Researcher: The target is an LVIVD repeat protein from a bioreactor metagenome, possibly just one domain of it.

Target sequence: MQVFDLSGVSPQRVVESLPVGFNVETIFSYGNHLFLGTPTGMLIYSVENPVSPVWKSTITHAYGCDPVVVADDIAYVTVRSGNECGQEDNELIVIDVSDKEKPQRIKSYPMNGPKGLGIDNKTLFVCDNGLKVYDVTDVTAIDKHLIKHFSTGFDGYDVIPYNNVLMMIADDGIHQYDYSDLQNIVPISHIKINQSK

Starting minibinder: MERDLLDDLIVVPYDPDDGRFLSEEEIAELIRRLAERPNPFVIPVGEVLSLGGRPYEVVTSKYRRYGGRDIVFLVLRRR

Modelled complex:
């Protein structure tokens, strides 16, 4: 018998109820769903009932070893060549996930060597040879709506935008930027992380 | 010895209403409480955490494995 308290939902039990034998590379929480990046694709699970997670679908054409983010029922996945899944493509994959049982690939866009990404409403941030910022209002024309491509001067590997503060994770710590003006993203701080391991 | 389970845990505790990060003391308390969980790498959006007697809601929760590290990104909003 599995009994979960919502305040005590065990991430171990959620992970253990997922396909065995696949490494989960990313997990993104979106409403009552989890989006999982694995070597064989992106998986969608419902956690509306946290004690009984329900598999909804698997997207095998989204090679999901790299991060996934979801906003407005659109999933954005980057794929980088030479990742742990052995991929040869460098692309941004855009997926309609409004029907969690039947996700539909919308389009893919060539990228240089994308790493992590973040979404705030209709603004997509991609770590790809610096920082690329897109207006994704029209998901079929993202490549025609690059707002700005910033040089960061270092290798960032993930980003988290929230309320005009963009957090970028790199080997030398956490960089923060003010993105209230998408044409002029400016540094706020650099929180160094001890790398004495 | 078991503290090494979280060596690669990156926490980004941001309070957007105050425009500041949580203190080092609040971060240490958060890390300690996460270490008590069966799996510190999956923290649901909408969960409320009490840090220093103040409630914080998880607004963004993202896990990524990168370069053999397990990284959890949390954005926390004061309730």
């Amino acid at each position: 018998m599995q009994v979960f308290d919502l305040s005590g939902v065990s991430p171990q039990r959620v992970v253990e109820s997922l396909p065995v034998g696949f490494n989960v590379e990313t997990i993104f929480s979106y409403g009552n769903h989890l989006f999982l990046g694995t070597p064989t694709g992106m998986l969608i699970y419902s956690v509306e009932n946290p004690v009984s997670p329900v598999w909804k679908s698997t997207i095998t054409h989204a090679y999901g070893c790299d991060p996934v983010v979801v906003a407005d029922d659109i999933a954005y996945v980057t794929v980088r060549s030479g990742n742990e899944c052995g991929q040869e493509d460098n692309e941004l994959i855009v997926i309609d996930v409004s029907d969690k049982e039947k996700p539909q690939r919308i389009k893919s866009y060539p990228m240089n060597g994308p790493k992590g990404l973040g979404i705030d409403n209709k603004t997509l941030f991609v770590c790809d040879n610096g920082l690329k910022v897109y207006d994704v209002t029209d998901v079929t024309a993202i490549d025609k709506h690059l707002i700005k491509h910033f040089s960061t001067g270092f290798d960032g590997y993930d980003v988290i935008p929230y309320n005009n503060v963009l957090m970028m994770i790199a080997d030398d710590g956490i960089h923060q930027y003010d993105y209230s003006d998408l044409q002029n993203i400016v540094p706020i701080s650099h929180i160094k992380i001890n790398q004495s391991k | 010895m078991e503290r090494d389970l979280l060596d690669d845990l990156i926490v980004v505790p941001y309070d957007p209403d105050d425009g500041r990060f949580l203190s080092e003391e609040e971060i240490a308390e958060l890390i300690r409480r996460l270490a008590e969980r069966p799996n510190p790498f999956v923290i649901p959006v909408g969960e409320v955490l009490s840090l220093g007697g103040r409630p914080y809601e998880v607004v963004t929760s993202k896990y990524r494995r990168y370069g053999g590290r397990d990284i959890v990104f949390l954005v926390l909003r004061r309730r």

Modeller: All structures and binding outcomes here are computed predictions, not measurements.

Researcher: Does swapping the binder's Tyr66 to His leave the target bound more firmly?

Modeller: No, it is predicted to bind about as firmly. The pose shifts, but either ring at this strand position rests against the target's Tyr157. We keep the starting design.

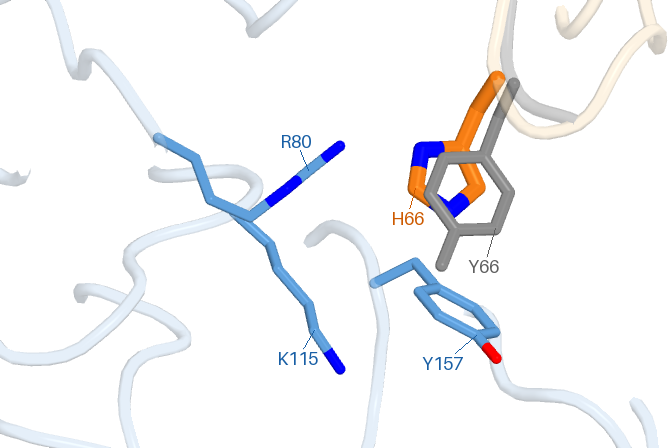
Tyr66 to His near the target's Arg80, Lys115 and Tyr157, with the old side chain gray, the new one orange and target residues blue. Each close-up shows one of several predicted models, with close polar atoms joined by dashes; the text counts only contacts that most of the models share.

Researcher: Would Thr60 to Ile hurt the binder's grip?

Modeller: No, the predicted grip improves. On the same strand, Thr60 only grazes the target's Ile160 and Tyr162, whereas Ile settles against both. It keeps threonine's strand-friendly branching and adds hydrocarbon, which probably suits this nonpolar patch. This becomes the best design so far.

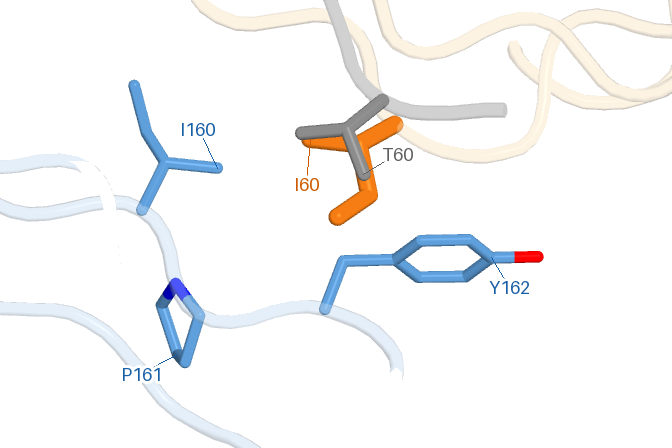
Thr60 to Ile beside the target's Ile160, Pro161 and Tyr162.

Researcher: Is a variant with Leu6 to Phe and Pro44 to Glu a weaker or stronger partner?

Modeller: Weaker, the prediction suggests. Both sit in binder loops. Leu6 lies against the target's Leu6 and Pro11, but Phe finds no lasting contact as the pose shifts. Glu44 still meets the target's Val47, putting a charge beside a nonpolar group. Either swap could be responsible, and neither is kept.

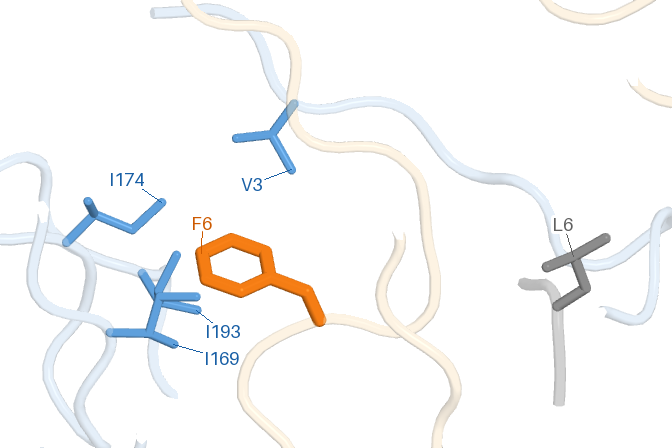
Leu6 to Phe, with the old binder overlaid on the new pose, and the target's Val3, Ile169, Ile174 and Ile193.

Researcher: Does Tyr14 to Phe hold the target more firmly than the best design so far?

Modeller: No, about as firmly in the model. In the binder's first strand, Tyr14 only brushes the target's Val165, and Phe only brushes its Met1. The hydroxyl seems to contribute little in this pose. Tyr stays.

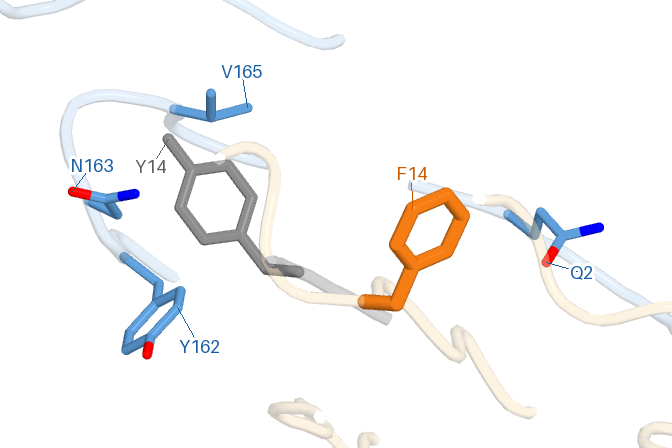
Tyr14 to Phe near the target's Gln2, Tyr162, Asn163 and Val165.

Researcher: Would Tyr66 to Phe loosen the grip?

Modeller: No, predicted binding holds steady. Despite a shifted pose, Phe meets the target's Tyr157 as Tyr and His do, so that contact apparently needs no hydroxyl. The swap isn't kept.

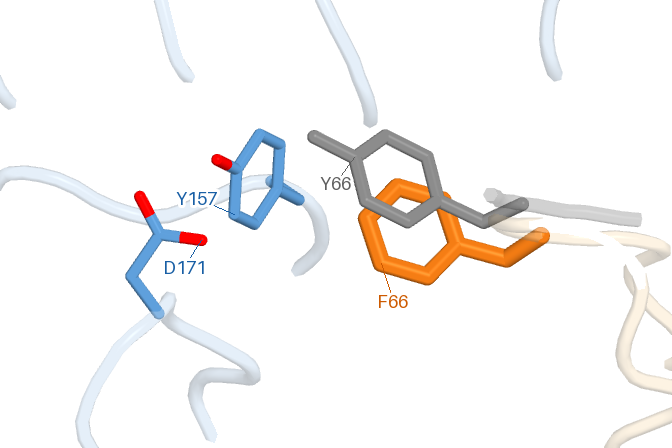
Tyr66 to Phe with the target's Tyr157 and Asp171.

Researcher: Does Tyr14 to Leu make a weaker or stronger partner?

Modeller: Neither, by the prediction. Leu trades a glancing touch on the target's Val165 for contact with its Tyr162, while the binder's Ile31 loses the target's Phe4. Those changes may offset each other, and Tyr stays.

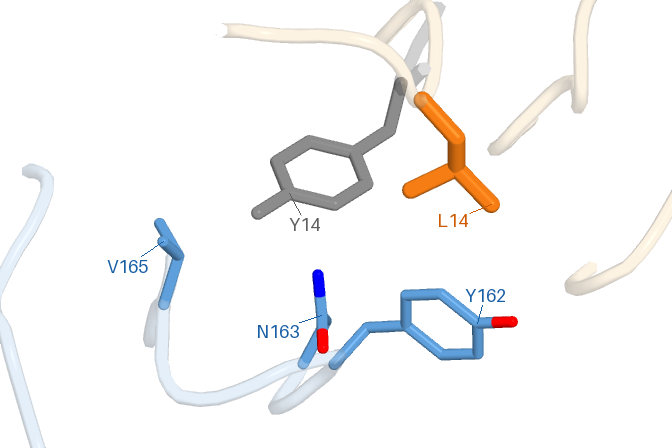
Tyr14 to Leu near the target's Tyr162, Asn163 and Val165.

Researcher: Is the target bound more firmly with Ile31 to Lys?

Modeller: No, the computed binding is much the same. From the binder's helix, Ile31 leans on the target's Phe4 and Leu6. The charged Lys has no stable partner and the pose shifts, so that nonpolar contact appears dispensable here. We keep Ile.

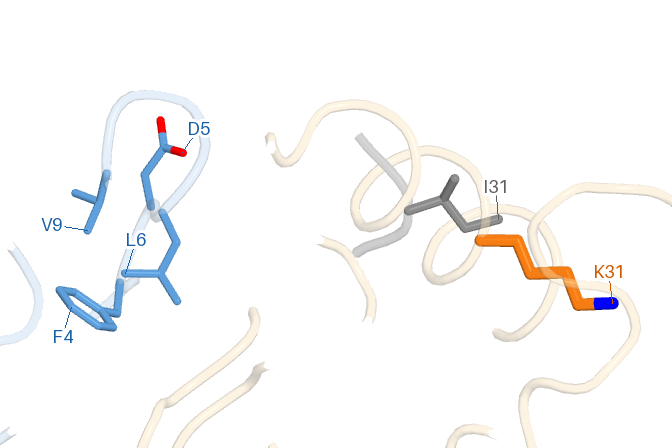
Ile31 to Lys near the target's Phe4, Asp5, Leu6 and Val9.

Researcher: Would Gly19 to Arg together with Tyr66 to His hurt the grip?

Modeller: No, they are predicted to improve it. In the binder's second strand, Arg19 reaches the target's Val165, where Gly had no side chain to offer. His66 keeps the target's Tyr157 and adds a hydrogen bond to its Asp171. The pose shifts, and the binder's Tyr14 now lies against the target's Met167 and Gln176, hydrogen bonding to the latter. His66 alone made no difference earlier, but Arg19 is never tried alone, so the credit goes to the pair. Both enter the best design so far.

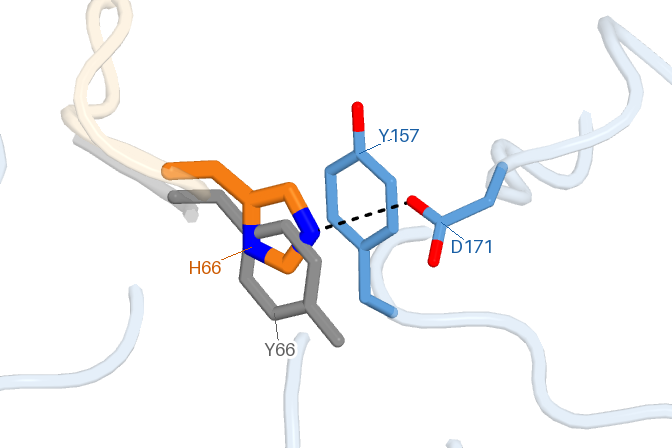
Tyr66 to His with the target's Tyr157 and Asp171.

Researcher: Is the variant with Tyr14 to Phe and Asp70 to Ser weaker or stronger?

Modeller: Weaker, according to the model. Phe14 cannot hydrogen bond to the target's Gln176, and it loses Met167 too as the pose shifts. Binder position 70 has no regular contact either way. Phe may cost more now that Tyr14 has partners, though Ser70 could contribute. Both are dropped.

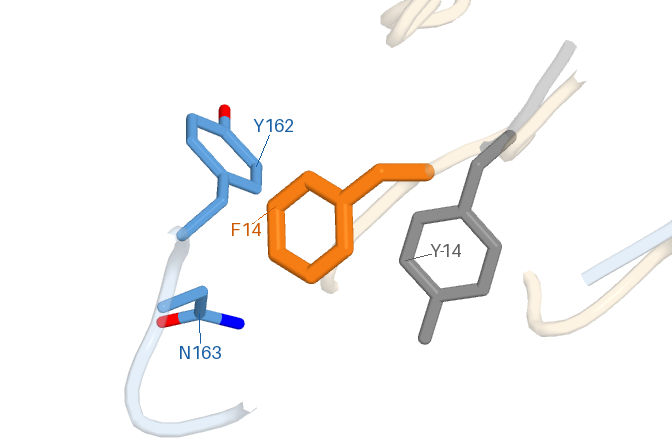
Tyr14 to Phe, with the old binder overlaid on the new pose, near the target's Tyr162 and Asn163.

Researcher: Does Tyr14 to Glu bind the target more firmly?

Modeller: No, less firmly in the prediction. In a shifted pose, Glu leaves the target's Met167 and Gln176, hydrogen bonding to its Tyr162 and, through the backbone, Asn163. The binder's Arg19 also loses the target's Val165. The new bonds apparently don't repay those losses, so Tyr stays.

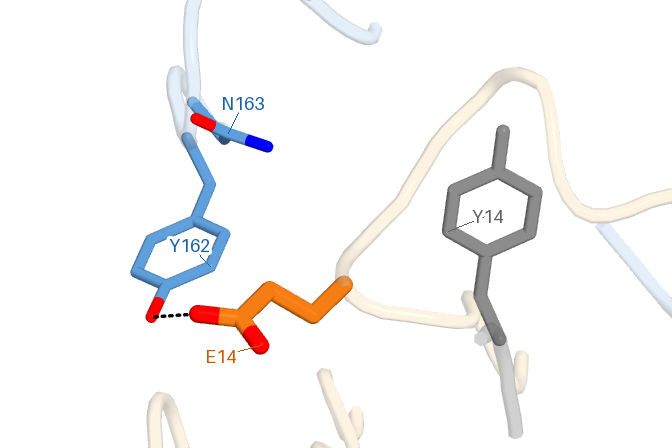
Tyr14 to Glu, with the old binder overlaid on the new pose, near the target's Tyr162 and Asn163.

Researcher: Would Pro16 to Ala weaken the grip?

Modeller: No, it is expected to strengthen it. Both residues touch the target's Tyr162 from a binder loop. Elsewhere, the binder's Ile31 regains the target's Leu6, and its Arg64 lies against the target's Asp158. Removing proline's ring may let the loop relax, but the local contacts don't explain the gain. This is now the best design so far.

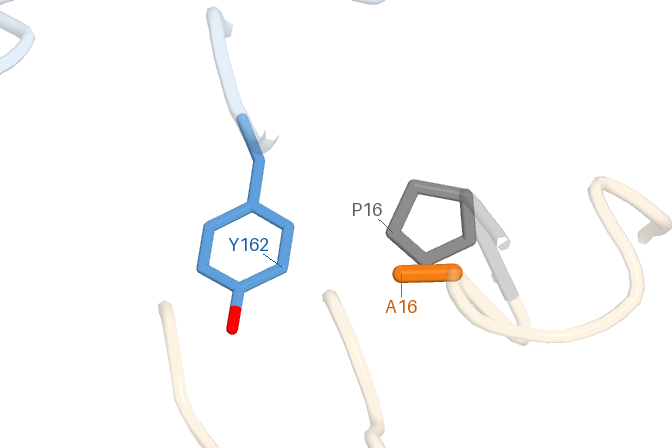
Pro16 to Ala beside the target's Tyr162.

Researcher: With Ala16 in place, does Tyr14 to Glu give a weaker or stronger partner?

Modeller: A far weaker one, the model predicts. Glu loses the target's Met167 and Gln176 and finds no lasting replacement. The pose shifts, and the binder's Ala16 and Arg19 lose their contacts too. Tyr14 seems to hold this region in place, and it stays.

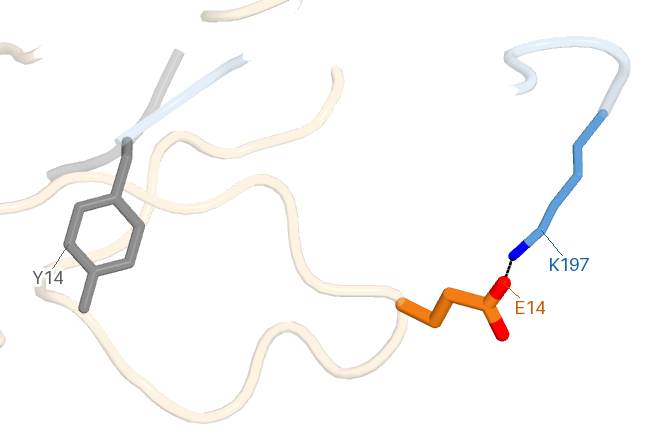
Tyr14 to Glu, with the old binder overlaid on the new pose, and the target's Lys197.

Researcher: Do Asp8 to Arg and Tyr63 to Phe together tighten binding?

Modeller: No, predicted binding is about level, though the pose shifts. In a binder loop, Arg8 just skims the target's Val3, where Asp had no consistent contact. Phe63, like Tyr, lies along the target's Glu25, Thr26 and Ile27 and keeps the backbone hydrogen bond to Ile27. That strand pairing seems not to need the hydroxyl. Neither swap is kept.

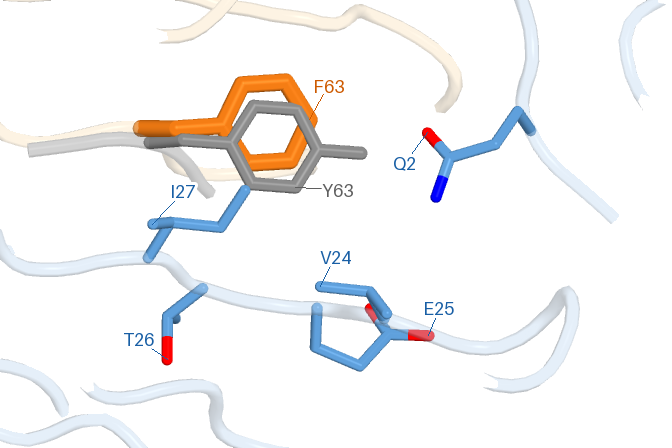
Tyr63 to Phe with the target's Gln2, Val24, Glu25, Thr26 and Ile27.

Researcher: Would Tyr63 to Trp hurt the grip?

Modeller: Yes, it is predicted to weaken binding. Trp keeps those contacts and also reaches the target's Pro11 and Val24. But the pose shifts, with the binder's Leu9 losing the target's Leu6, and its Asn39 losing the target's Val14. The larger ring may displace neighbouring contacts, so we keep Tyr.

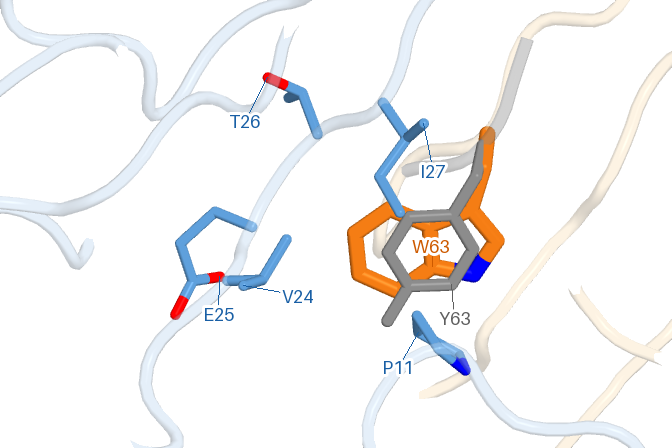
Tyr63 to Trp with the target's Pro11, Val24, Glu25, Thr26 and Ile27.

Researcher: Is Asp8 to Tyr a weaker or stronger partner?

Modeller: Weaker, as modelled. Tyr gains contact with the target's Asp5 and Ile193, but the pose shifts. The binder's Leu9 loses its backbone hydrogen bond to the target's Leu6, and its Phe21 leaves the target's Met1. Both losses also occur in the Arg8 variant at no clear cost, so they don't fully explain this. Asp stays.

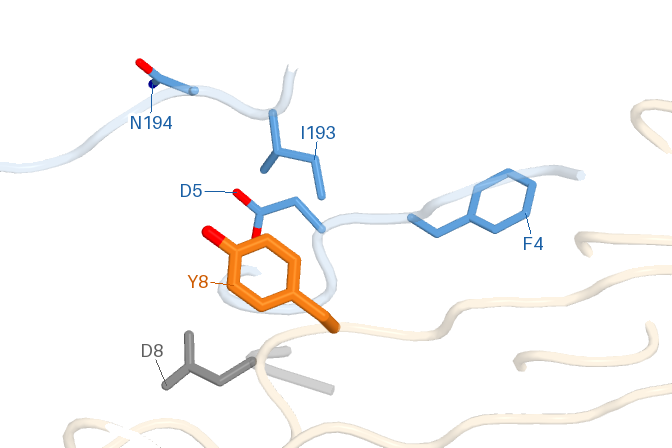
Asp8 to Tyr, with the old binder overlaid on the new pose, near the target's Phe4, Asp5, Ile193 and Asn194.

Researcher: Does Ile10 to Tyr hold the target more firmly?

Modeller: No, just as firmly in the prediction. In the binder's first strand, Ile10 only skirts the target's Val3, Phe4 and Asp5, and Tyr makes no persistent contact. There is probably little to lose here, and the swap isn't kept.

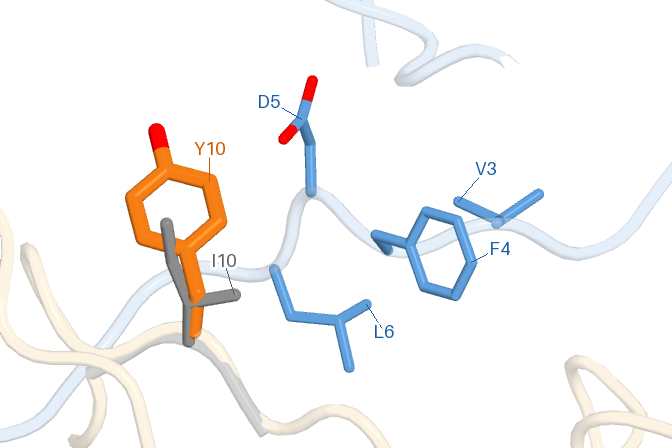
Ile10 to Tyr near the target's Val3, Phe4, Asp5 and Leu6.

Researcher: Would Asp4 to Glu loosen the grip?

Modeller: No, binding should hold steady by the prediction. The swap preserves the charge at a binder loop position where neither residue engages the target. Asp stays.

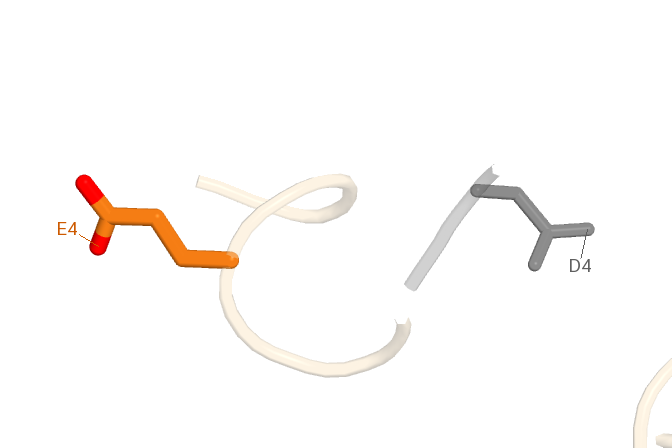
Asp4 to Glu, with the old binder overlaid on the new pose and no target residue close enough to draw.

Researcher: Which design is best overall?

Modeller: The one combining Thr60 to Ile, Gly19 to Arg, Tyr66 to His and Pro16 to Ala. It is predicted to bind far better than the start, with a confidently modelled interface.

Final sequence: MERDLLDDLIVVPYDADDRRFLSEEEIAELIRRLAERPNPFVIPVGEVLSLGGRPYEVVISKYRRHGGRDIVFLVLRRR

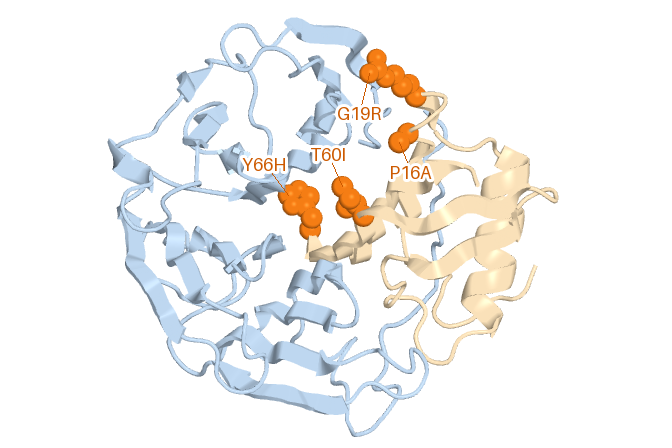
The final complex, with the target pale blue, the binder pale orange and side chains that differ from the start as orange spheres.

Researcher: What does this target want from a binder?

Modeller: The predictions favor a binder strand whose positions 61, 63 and 65 pair by backbone hydrogen bonds with the target's Ser29, Ile27 and Glu25. Along it, the binder's Lys62 and Arg64 form salt bridges with the target's Asp158, though neither is varied. Position 63 suits a ring the size of Tyr or Phe. Position 66 accepts Tyr, Phe or His against the target's Tyr157, and His can also bond to its Asp171.

They also favor nonpolar cover over the target's Ile160 and Tyr162, notably Ile at binder position 60, supported by Val59, Phe73 and Val75, with Ala preferred to Pro at 16. Once the binder has Arg19 against the target's Val165, and His66, position 14 does best as Tyr, with a ring for the target's Met167 and a hydroxyl for its Gln176.

The predictions argue against Glu at binder position 14, Trp at 63, Tyr at 8, and Phe6 combined with Glu44. A bulkier side chain can touch more of this target and still lower predicted binding.